# Swaps at a nanobody interface with a rhodanese-domain protein

The target is a rhodanese domain-containing protein from Pseudomonadota, with this sequence: MKHFAAGAMLALFALGLPAQGLAGDVDPASVPEIKRSKLQLYLTPQDAYEIMRKDAAHTLFLDVRTRAEAMYVGMPTMADGLVPYVEHQELMTDWDERRHMYQLMANSDFLPEAESRLKAKGLTKADRVILICRSGDRSARAADLLANAGYTQVYSITDGFEGDAAKDGPQAGQRIVNGWKNAGLPWTYKLEKQKMYFPR

The starting binder is a nanobody, with residues numbered sequentially along the chain: QVQLVESGGGLVQSGDSLRLSCTASGRPLSSFLMGWYRQAPGKRRELVADITRSGVTIYADSVKGRFTISRDNTKDTVYLQMNSLKPEDTAVYYCNADDVKILYEYWGKGTQVTVSS

Structure prediction before any mutation:
């Protein structure tokens, strides 16, 4: 009887979801808890870039940051659109004491708008969706909403657009460690209106 | 100068397996997003499989579950394991190396795969 493990590894790589999570993706066990998603599908910014370079026609790549973040920090040029997972309150009157920032509110348009962008690209909920936010927290939460709505291949970019804050040293708190921008991947301040989000 | 040499093609029967290899020279395989493409007579060249520099794989729908792409950067070689071959898999199979930093692609000369019924 031949080694069972070799046959199992081949089947895993051939068939999909659990094997895809192991076949060159970010190791799920290494992902911080706050960045974990139900589907456990993770990408580095470099992997997402390479996928979009070769398979953009079968992939919906969404930036799920706020409109202000896209406007002032920039946006990946390869993203198909901006669909905020959370957004600023209109008057911005509430403060988040834990995060030391203005409070953000859930965007009730997130699911229907993501589905609209999916359909506009001729894709289905079985096709690949890649989500990026600032540092991987919101994109994991957005991935869970999509998974609950029947999407089967939702990837979160764990490093996000700006990356993690440095933990120590003279630049502690600065986002200089990882992320799409720090990796030198294509991005722009010149936003395309057709990709943007306009609430009703 | 980058060269790609494919091997492992041939004539097989429906249901058989083949393993294609592509060896890169001139630059390390680790520099490239690697892929396999195929072209049947009278048809356009189409994607079969890609593998990113870190090992993330992409497959055409027509081969999912039957074909497996892998890479061994220490041997500068990318592989395509083709199981449950069908006559519609008959084509010339080309190795592709994509230097994504400069947007330049290298192609092998191809290896013929023929699947008889």
């Amino acid at each position: 009887m031949k080694h069972f493990a070799a046959g199992a590894m081949l089947a895993l790589f051939a068939l999909g979801l659990p094997a895809q999570g192991l076949a060159g993706d970010v190791d799920p066990a290494s992902v911080p808890e706050i960045k974990r998603s139900k589907l456990q599908l993770y990408l580095t910014p470099q992997d997402a870039y390479e996928i979009m370079r070769k398979d953009a026609a079968h992939t919906l790549f969404l930036d799920v940051r706020t409109r202000a973040e896209a406007m002032y920090v920039g946006m990946p040029t390869m993203a198909d659109g901006l669909v905020p997972y959370v957004e600023h309150q209109e008057l911005m009157t509430d403060w988040d004491e834990r995060r030391h920032m203005y409070q953000l509110m859930a965007n009730s348009d997130f699911l229907p708008e993501a589905e609209s962008r999916l359909k506009a690209k001729g894709l289905t909920k079985a096709d690949r969706v890649i989500l990026i936010c600032r540092s991987g927290d919101r994109s994991a939460r957005a991935a869970d909403l999509l998974a609950n709505a029947g999407y089967t291949q939702v990837y979160s970019i764990t490093d996000g657009f700006e990356g993690d804050a440095a933990k120590d040293g003279p630049q502690a708190g600065q986002r200089i460690v990882n992320g799409w921008k720090n990796a030198g991947l294509p991005w722009t301040y010149k936003l395309e209106k057709q990709k943007m989000y306009f609430p009703r | 100068q980058v060269q790609l040499v494919e091997s492992g093609g041939g004539l097989v029967q429906s249901g058989d397996s083949l393993r294609l290899s592509c060896t890169a020279s001139g630059r390390p395989l680790s520099s490239f997003l690697m892929g396999w493409y195929r072209q049947a007579p009278g048809k356009r060249r189409e994607l079969v499989a890609d593998i990113t520099r870190s090992g993330v794989t992409i497959y055409a729908d027509s081969v999912k579950g039957r074909f497996t792409i892998s890479r061994d950067n220490t041997k500068d070689t990318v592989y395509l394991q083709m199981n449950s071959l069908k006559p519609e898999d008959t084509a010339v199979y080309y190795c592709n190396a994509d230097d994504v930093k400069i947007l330049y692609e290298y192609w092998g000369k191809g290896t013929q795969v023929t699947v008889s019924s």

Structures and effects alike come from computation, not from experiment.

## L103W

The first trial makes the swap L103W in CDR3, and predicted binding is far weaker. In the starting design, the binder's L103 sits against the target's R53, a helix residue. With tryptophan there, the model no longer settles on a reliable placement of the binder, so there are no new contacts to read. Tryptophan is much larger than leucine, and the likely reason is that this spot has no room for it. The starting design stays as the template.

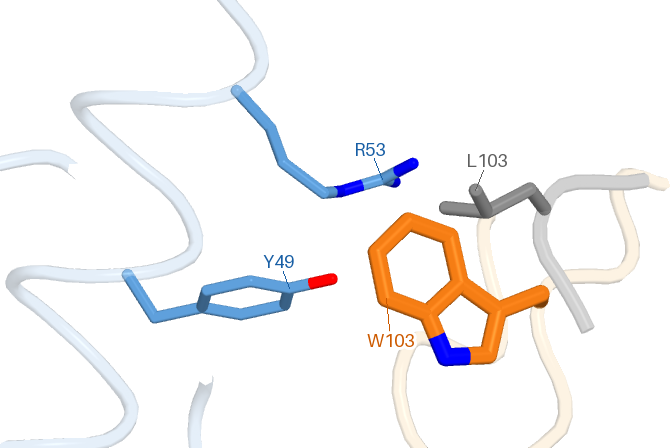
L103W near the target's Y49 and R53, with the old side chain in gray, the new one in orange and the target's residues in blue. Each close-up shows one of several predicted models, with close polar atoms joined by dashes; the text goes by what most predictions agree on, which may be fewer bonds.

## D98I

D98I, also in CDR3, is predicted to be very harmful. The binder's D98 forms salt bridges with two basic residues of the target, R53 and K54, and also rests against K54. Isoleucine has no charge to offer either of them, which probably accounts for much of the loss. Here too the variant has no dependable modelled pose. The template is unchanged.

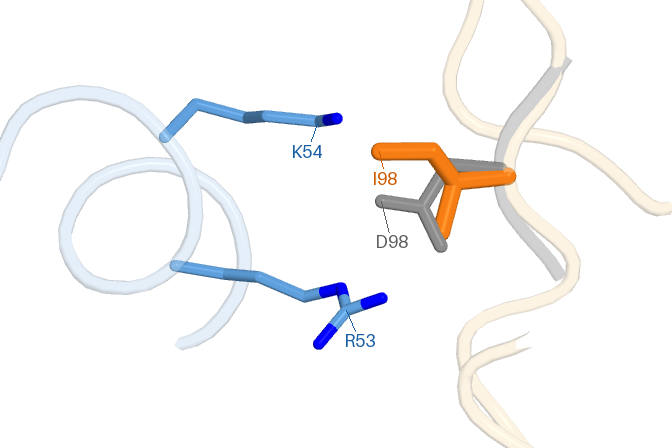
D98I, with the variant laid onto the earlier design's pose, beside the target's R53 and K54.

## N96S

N96S, two positions earlier in CDR3, ranks far worse in the prediction. In the template, the binder's N96 makes only marginal contact with the target's K54. Serine is smaller but still polar, so the size of the drop is surprising. The variant's placement is uncertain, and the contacts do not explain the result. The swap is not carried forward.

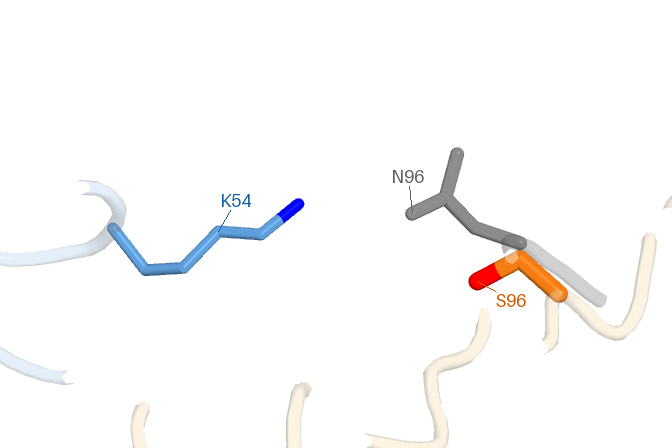
N96S near the target's K54.

## D50R

D50R, in CDR2, comes out far behind in the prediction. The binder's D50 lies against the target's K54, a negative side chain beside a positive one. Arginine reverses the charge, and repulsion between like charges is a plausible cause. The model again fails to commit to one arrangement, and the starting design remains the template.

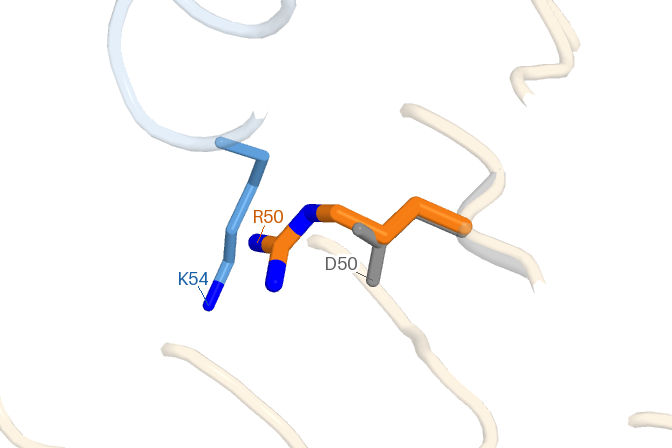
D50R, with the variant laid onto the earlier design's pose, beside the target's K54.

## V56Y and L103T

This trial pairs V56Y in CDR2 with L103T in CDR3, and the pair is expected to enhance affinity. The binder's V56 contacts the target's D25, L43, D47 and I51. Tyrosine in its place keeps L43 and I51, reaches R128 and Y155, and hydrogen-bonds to both of these. Meanwhile T103 keeps only a faint touch on R53, where L103 had packed. The binder also shifts on the target.

The larger aromatic side chain at 56 may be what helps, since it gains contacts while position 103 loses them. But the swaps were made together, so neither can be given the credit. Both go into the new template.

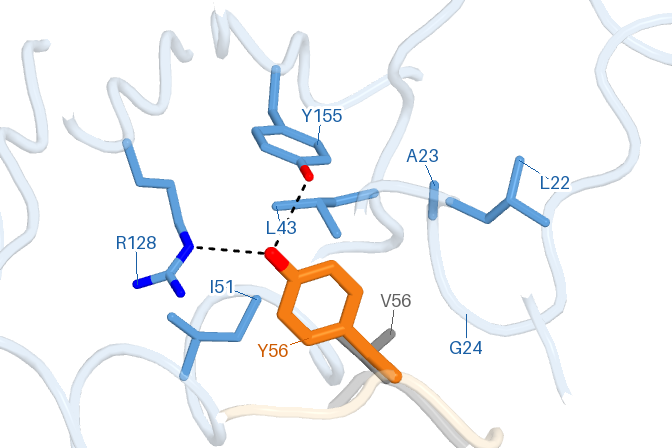
V56Y among the target's L22, A23, G24, L43, I51, R128 and Y155.

## D50G

D50G returns to the CDR2 position where arginine was tried, and this time predicted binding is far stronger. The binder's D50 had been resting on the target's K54, and glycine makes no steady contact with the target at all. The gains come from its neighbors: Y37 and L47 in the framework and I58 in CDR2 all now pack on K54. In exchange, the binder's D98 and E105 lose their salt bridges with K54.

A reasonable inference is that removing the side chain makes room for these larger residues to cover the lysine. That also fits the failure of arginine, which is bulky as well as positively charged. The template now carries G50, Y56 and T103.

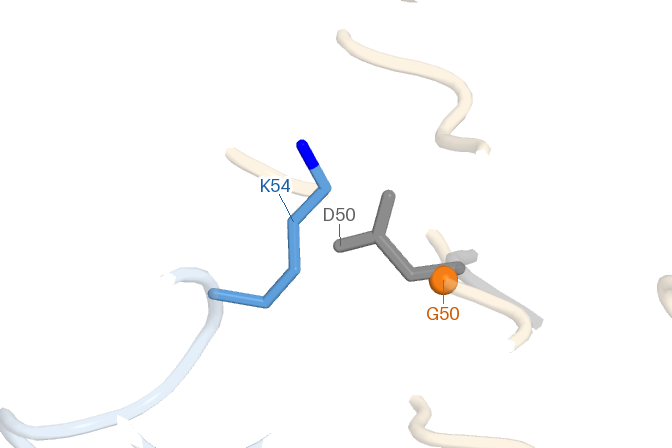
D50G near the target's K54.

## M34Q

M34Q, in CDR1, is predicted to be harmful. The binder's M34 only grazes the target's K54, and so does glutamine. With the contact essentially the same before and after, the interface gives no reason for the drop. The template stands.

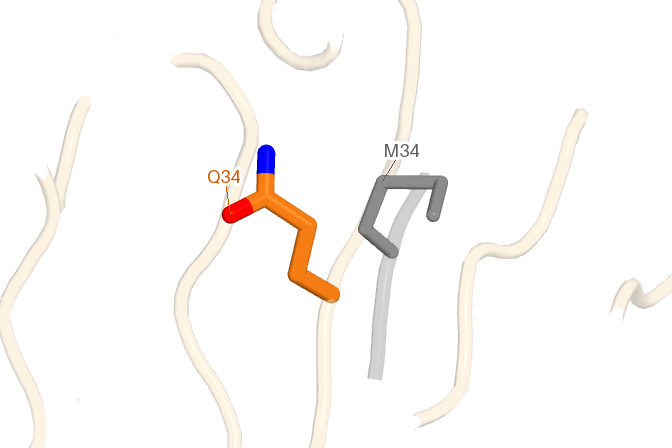
M34Q, with no target residue close enough to be drawn.

## M34V and G55P

Here M34V in CDR1 is combined with G55P in CDR2, and the double variant ranks far worse in the prediction. The binder's M34 has its slight contact with K54, while G55 has no steady contact with the target. Once both are changed, the modelled pose is no longer trustworthy.

Proline is much more rigid than glycine, so it may disturb the CDR2 loop, whose neighboring residues do touch the target. That remains a guess, because neither swap was tested alone. Both are dropped.

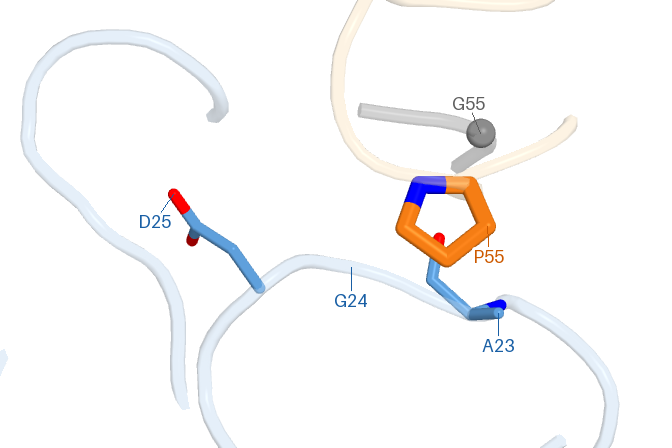
G55P, with the variant laid onto the earlier design's pose, near the target's A23, G24 and D25.

## N96V

N96V is predicted to be very harmful. In the current template, the binder's N96 hydrogen-bonds to the target's K54, a firmer contact than it had in the starting design. Valine makes no steady contact there, and its side chain cannot form a hydrogen bond, which is the probable root of the problem.

The rest of the interface changes too. The binder shifts, Y37 and I58 come away from K54, and R53 no longer packs on the target's E50. The binder's E105 regains a salt bridge with K54, but this evidently does not make up for the losses in the prediction. The template keeps N96.

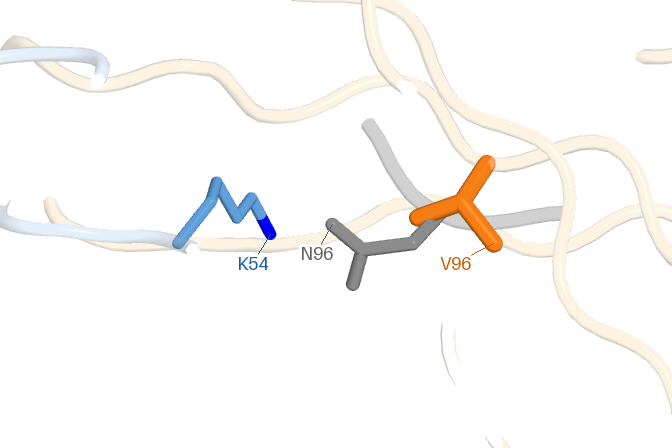
N96V near the target's K54.

## Y56F

Y56F removes just the hydroxyl group from the tyrosine introduced earlier in CDR2, and the variant comes out ahead in the prediction. The binder's Y56 packs on the target's A23, L43, I51 and Y155, and hydrogen-bonds to Y155. Phenylalanine gives up that hydrogen bond but still packs on L43, I51 and Y155, and it touches G24 in place of A23.

The aromatic ring appears to matter more here than the hydroxyl, perhaps because a polar group is costly to bury among largely nonpolar neighbors. F56 joins the template.

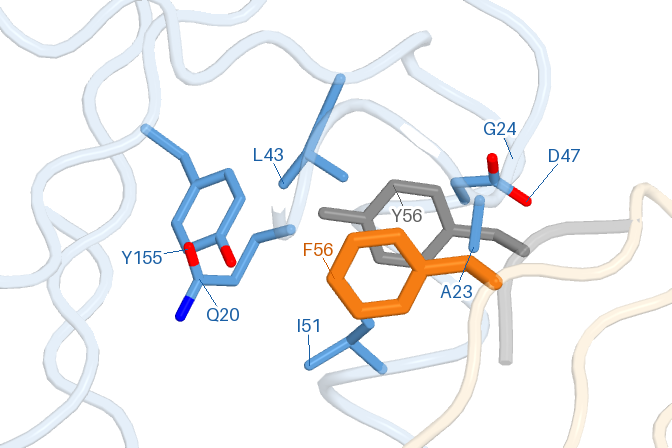
Y56F among the target's Q20, A23, G24, L43, D47, I51 and Y155.

## R53N and T57G

Two CDR2 swaps, R53N and T57G, are made together, and predicted binding is far weaker. The binder's R53 forms a salt bridge with the target's E50, packs on it, and also hydrogen-bonds to it through its backbone. Asparagine keeps only the backbone hydrogen bond. At position 57, threonine has no steady contact with the target, and glycine gains just a faint one with Q20. Elsewhere, the binder's Y37 loses its packing on K54, and L47 loses its packing on D55.

Losing a positive charge opposite a glutamate is the obvious suspect, but this trial cannot separate the two swaps. The template is kept.

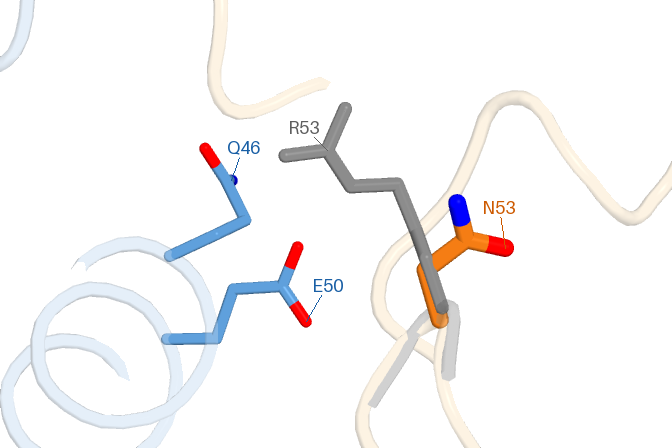
R53N, from the paired trial, near the target's Q46 and E50.

## R53N

Now R53N is made alone, and it too is predicted to be very harmful. The contacts change in the same way: the salt bridge and the packing on the target's E50 disappear, and the backbone hydrogen bond stays. This swap is therefore enough by itself to cause a large predicted loss, which supports the idea that the arginine's charge matters. The backbone contact does not make up for it. R53 stays in the template.

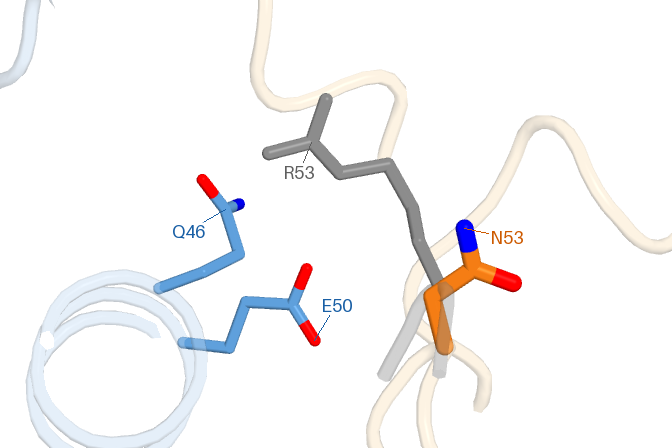
R53N, made alone, near the target's Q46 and E50.

## Y104E

Y104E, in CDR3, is predicted to be harmless, with a ranking about level with the template's. The binder's Y104 has no steady contact with the target, and neither does glutamate. A swap that leaves the interface alone can easily have little effect, even when it adds a charge. With no gain to justify it, the swap is not adopted.

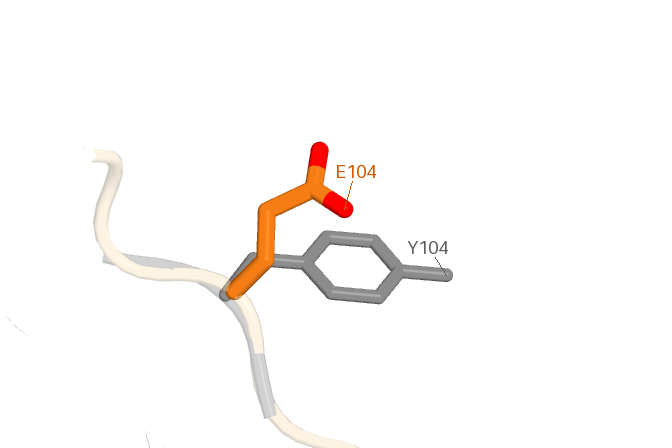
Y104E, with no target residue close enough to be drawn.

## I58Y

I58Y, in CDR2, is expected to reduce affinity. The binder's I58 packs on the target's I51, K54 and D55; tyrosine keeps K54 and D55 but loses I51. Around it, Y37 gives up both its packing on K54 and its hydrogen bond to it, and L47 also leaves that lysine. The binder's D98 and E105 recover their salt bridges with K54.

Losing a nonpolar contact with I51 may contribute, since tyrosine is both larger and more polar than isoleucine. The template keeps I58.

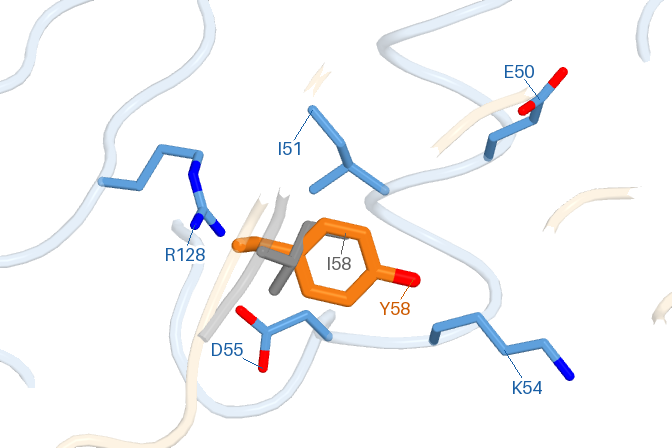
I58Y among the target's E50, I51, K54, D55 and R128.

## I58F

I58F puts a different aromatic residue at the same position, and it ranks about the same as the template in the prediction. Phenylalanine keeps all three of isoleucine's contacts, with the target's I51, K54 and D55. The pose shifts, and Y37 again loses K54 while D98 and E105 regain their salt bridges with it.

That exchange around K54 accompanies both aromatic swaps, so it does not by itself explain why tyrosine does worse. Holding on to I51 is one difference that might. The swap brings no advantage, and I58 stays.

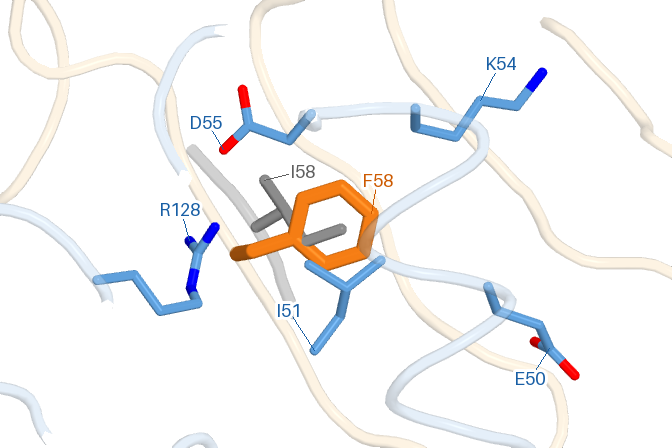
I58F among the target's E50, I51, K54, D55 and R128.

## The resulting design

The best-ranked design is the template left after Y56F. It differs from the starting nanobody by D50G, V56F and L103T, and its predicted binding is far stronger: QVQLVESGGGLVQSGDSLRLSCTASGRPLSSFLMGWYRQAPGKRRELVAGITRSGFTIYADSVKGRFTISRDNTKDTVYLQMNSLKPEDTAVYYCNADDVKITYEYWGKGTQVTVSS

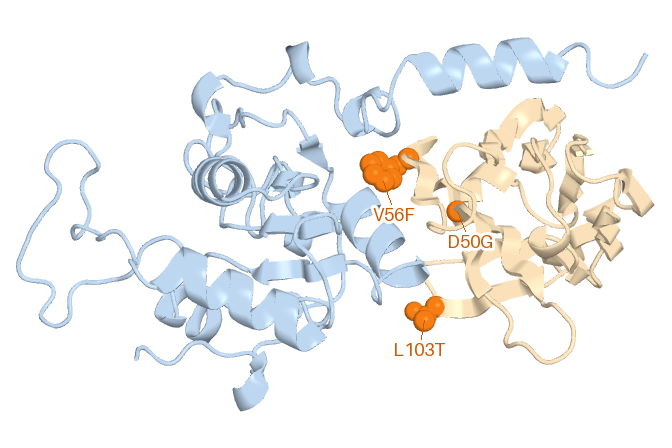
The whole complex, with the target in pale blue, the binder in pale orange and the side chains that differ from the start as orange spheres.

## What this target wants from a binder

The predictions favor a binder that covers the target's K54 well. In the best design, Y37, L47 and I58 pack against this lysine, and N96 hydrogen-bonds to it. Position 50 does best with glycine, while arginine there is heavily penalized. Position 96 favors asparagine: serine and valine both fare much worse, though only valine's loss has a ready explanation in the contacts.

Charge matters at two more positions. R53 should stay positive to pair with the target's E50, and asparagine is a poor substitute. D98 faces the target's R53, and replacing it with isoleucine is predicted to be costly.

Position 56 calls for a nonpolar aromatic side chain against L43, I51 and Y155. Phenylalanine beats tyrosine there, while the earlier step from valine to tyrosine was tested only alongside L103T. Position 58 suits a nonpolar residue that reaches I51, and isoleucine and phenylalanine are about equal.

At position 103, tryptophan is best avoided; threonine is acceptable, though its own contribution is unknown. M34 is better not replaced with glutamine, for reasons the contacts do not show. Pairing M34V with G55P is also unfavorable, with the blame unassigned. Position 104, away from the target, tolerates glutamate and offers little to gain from that change.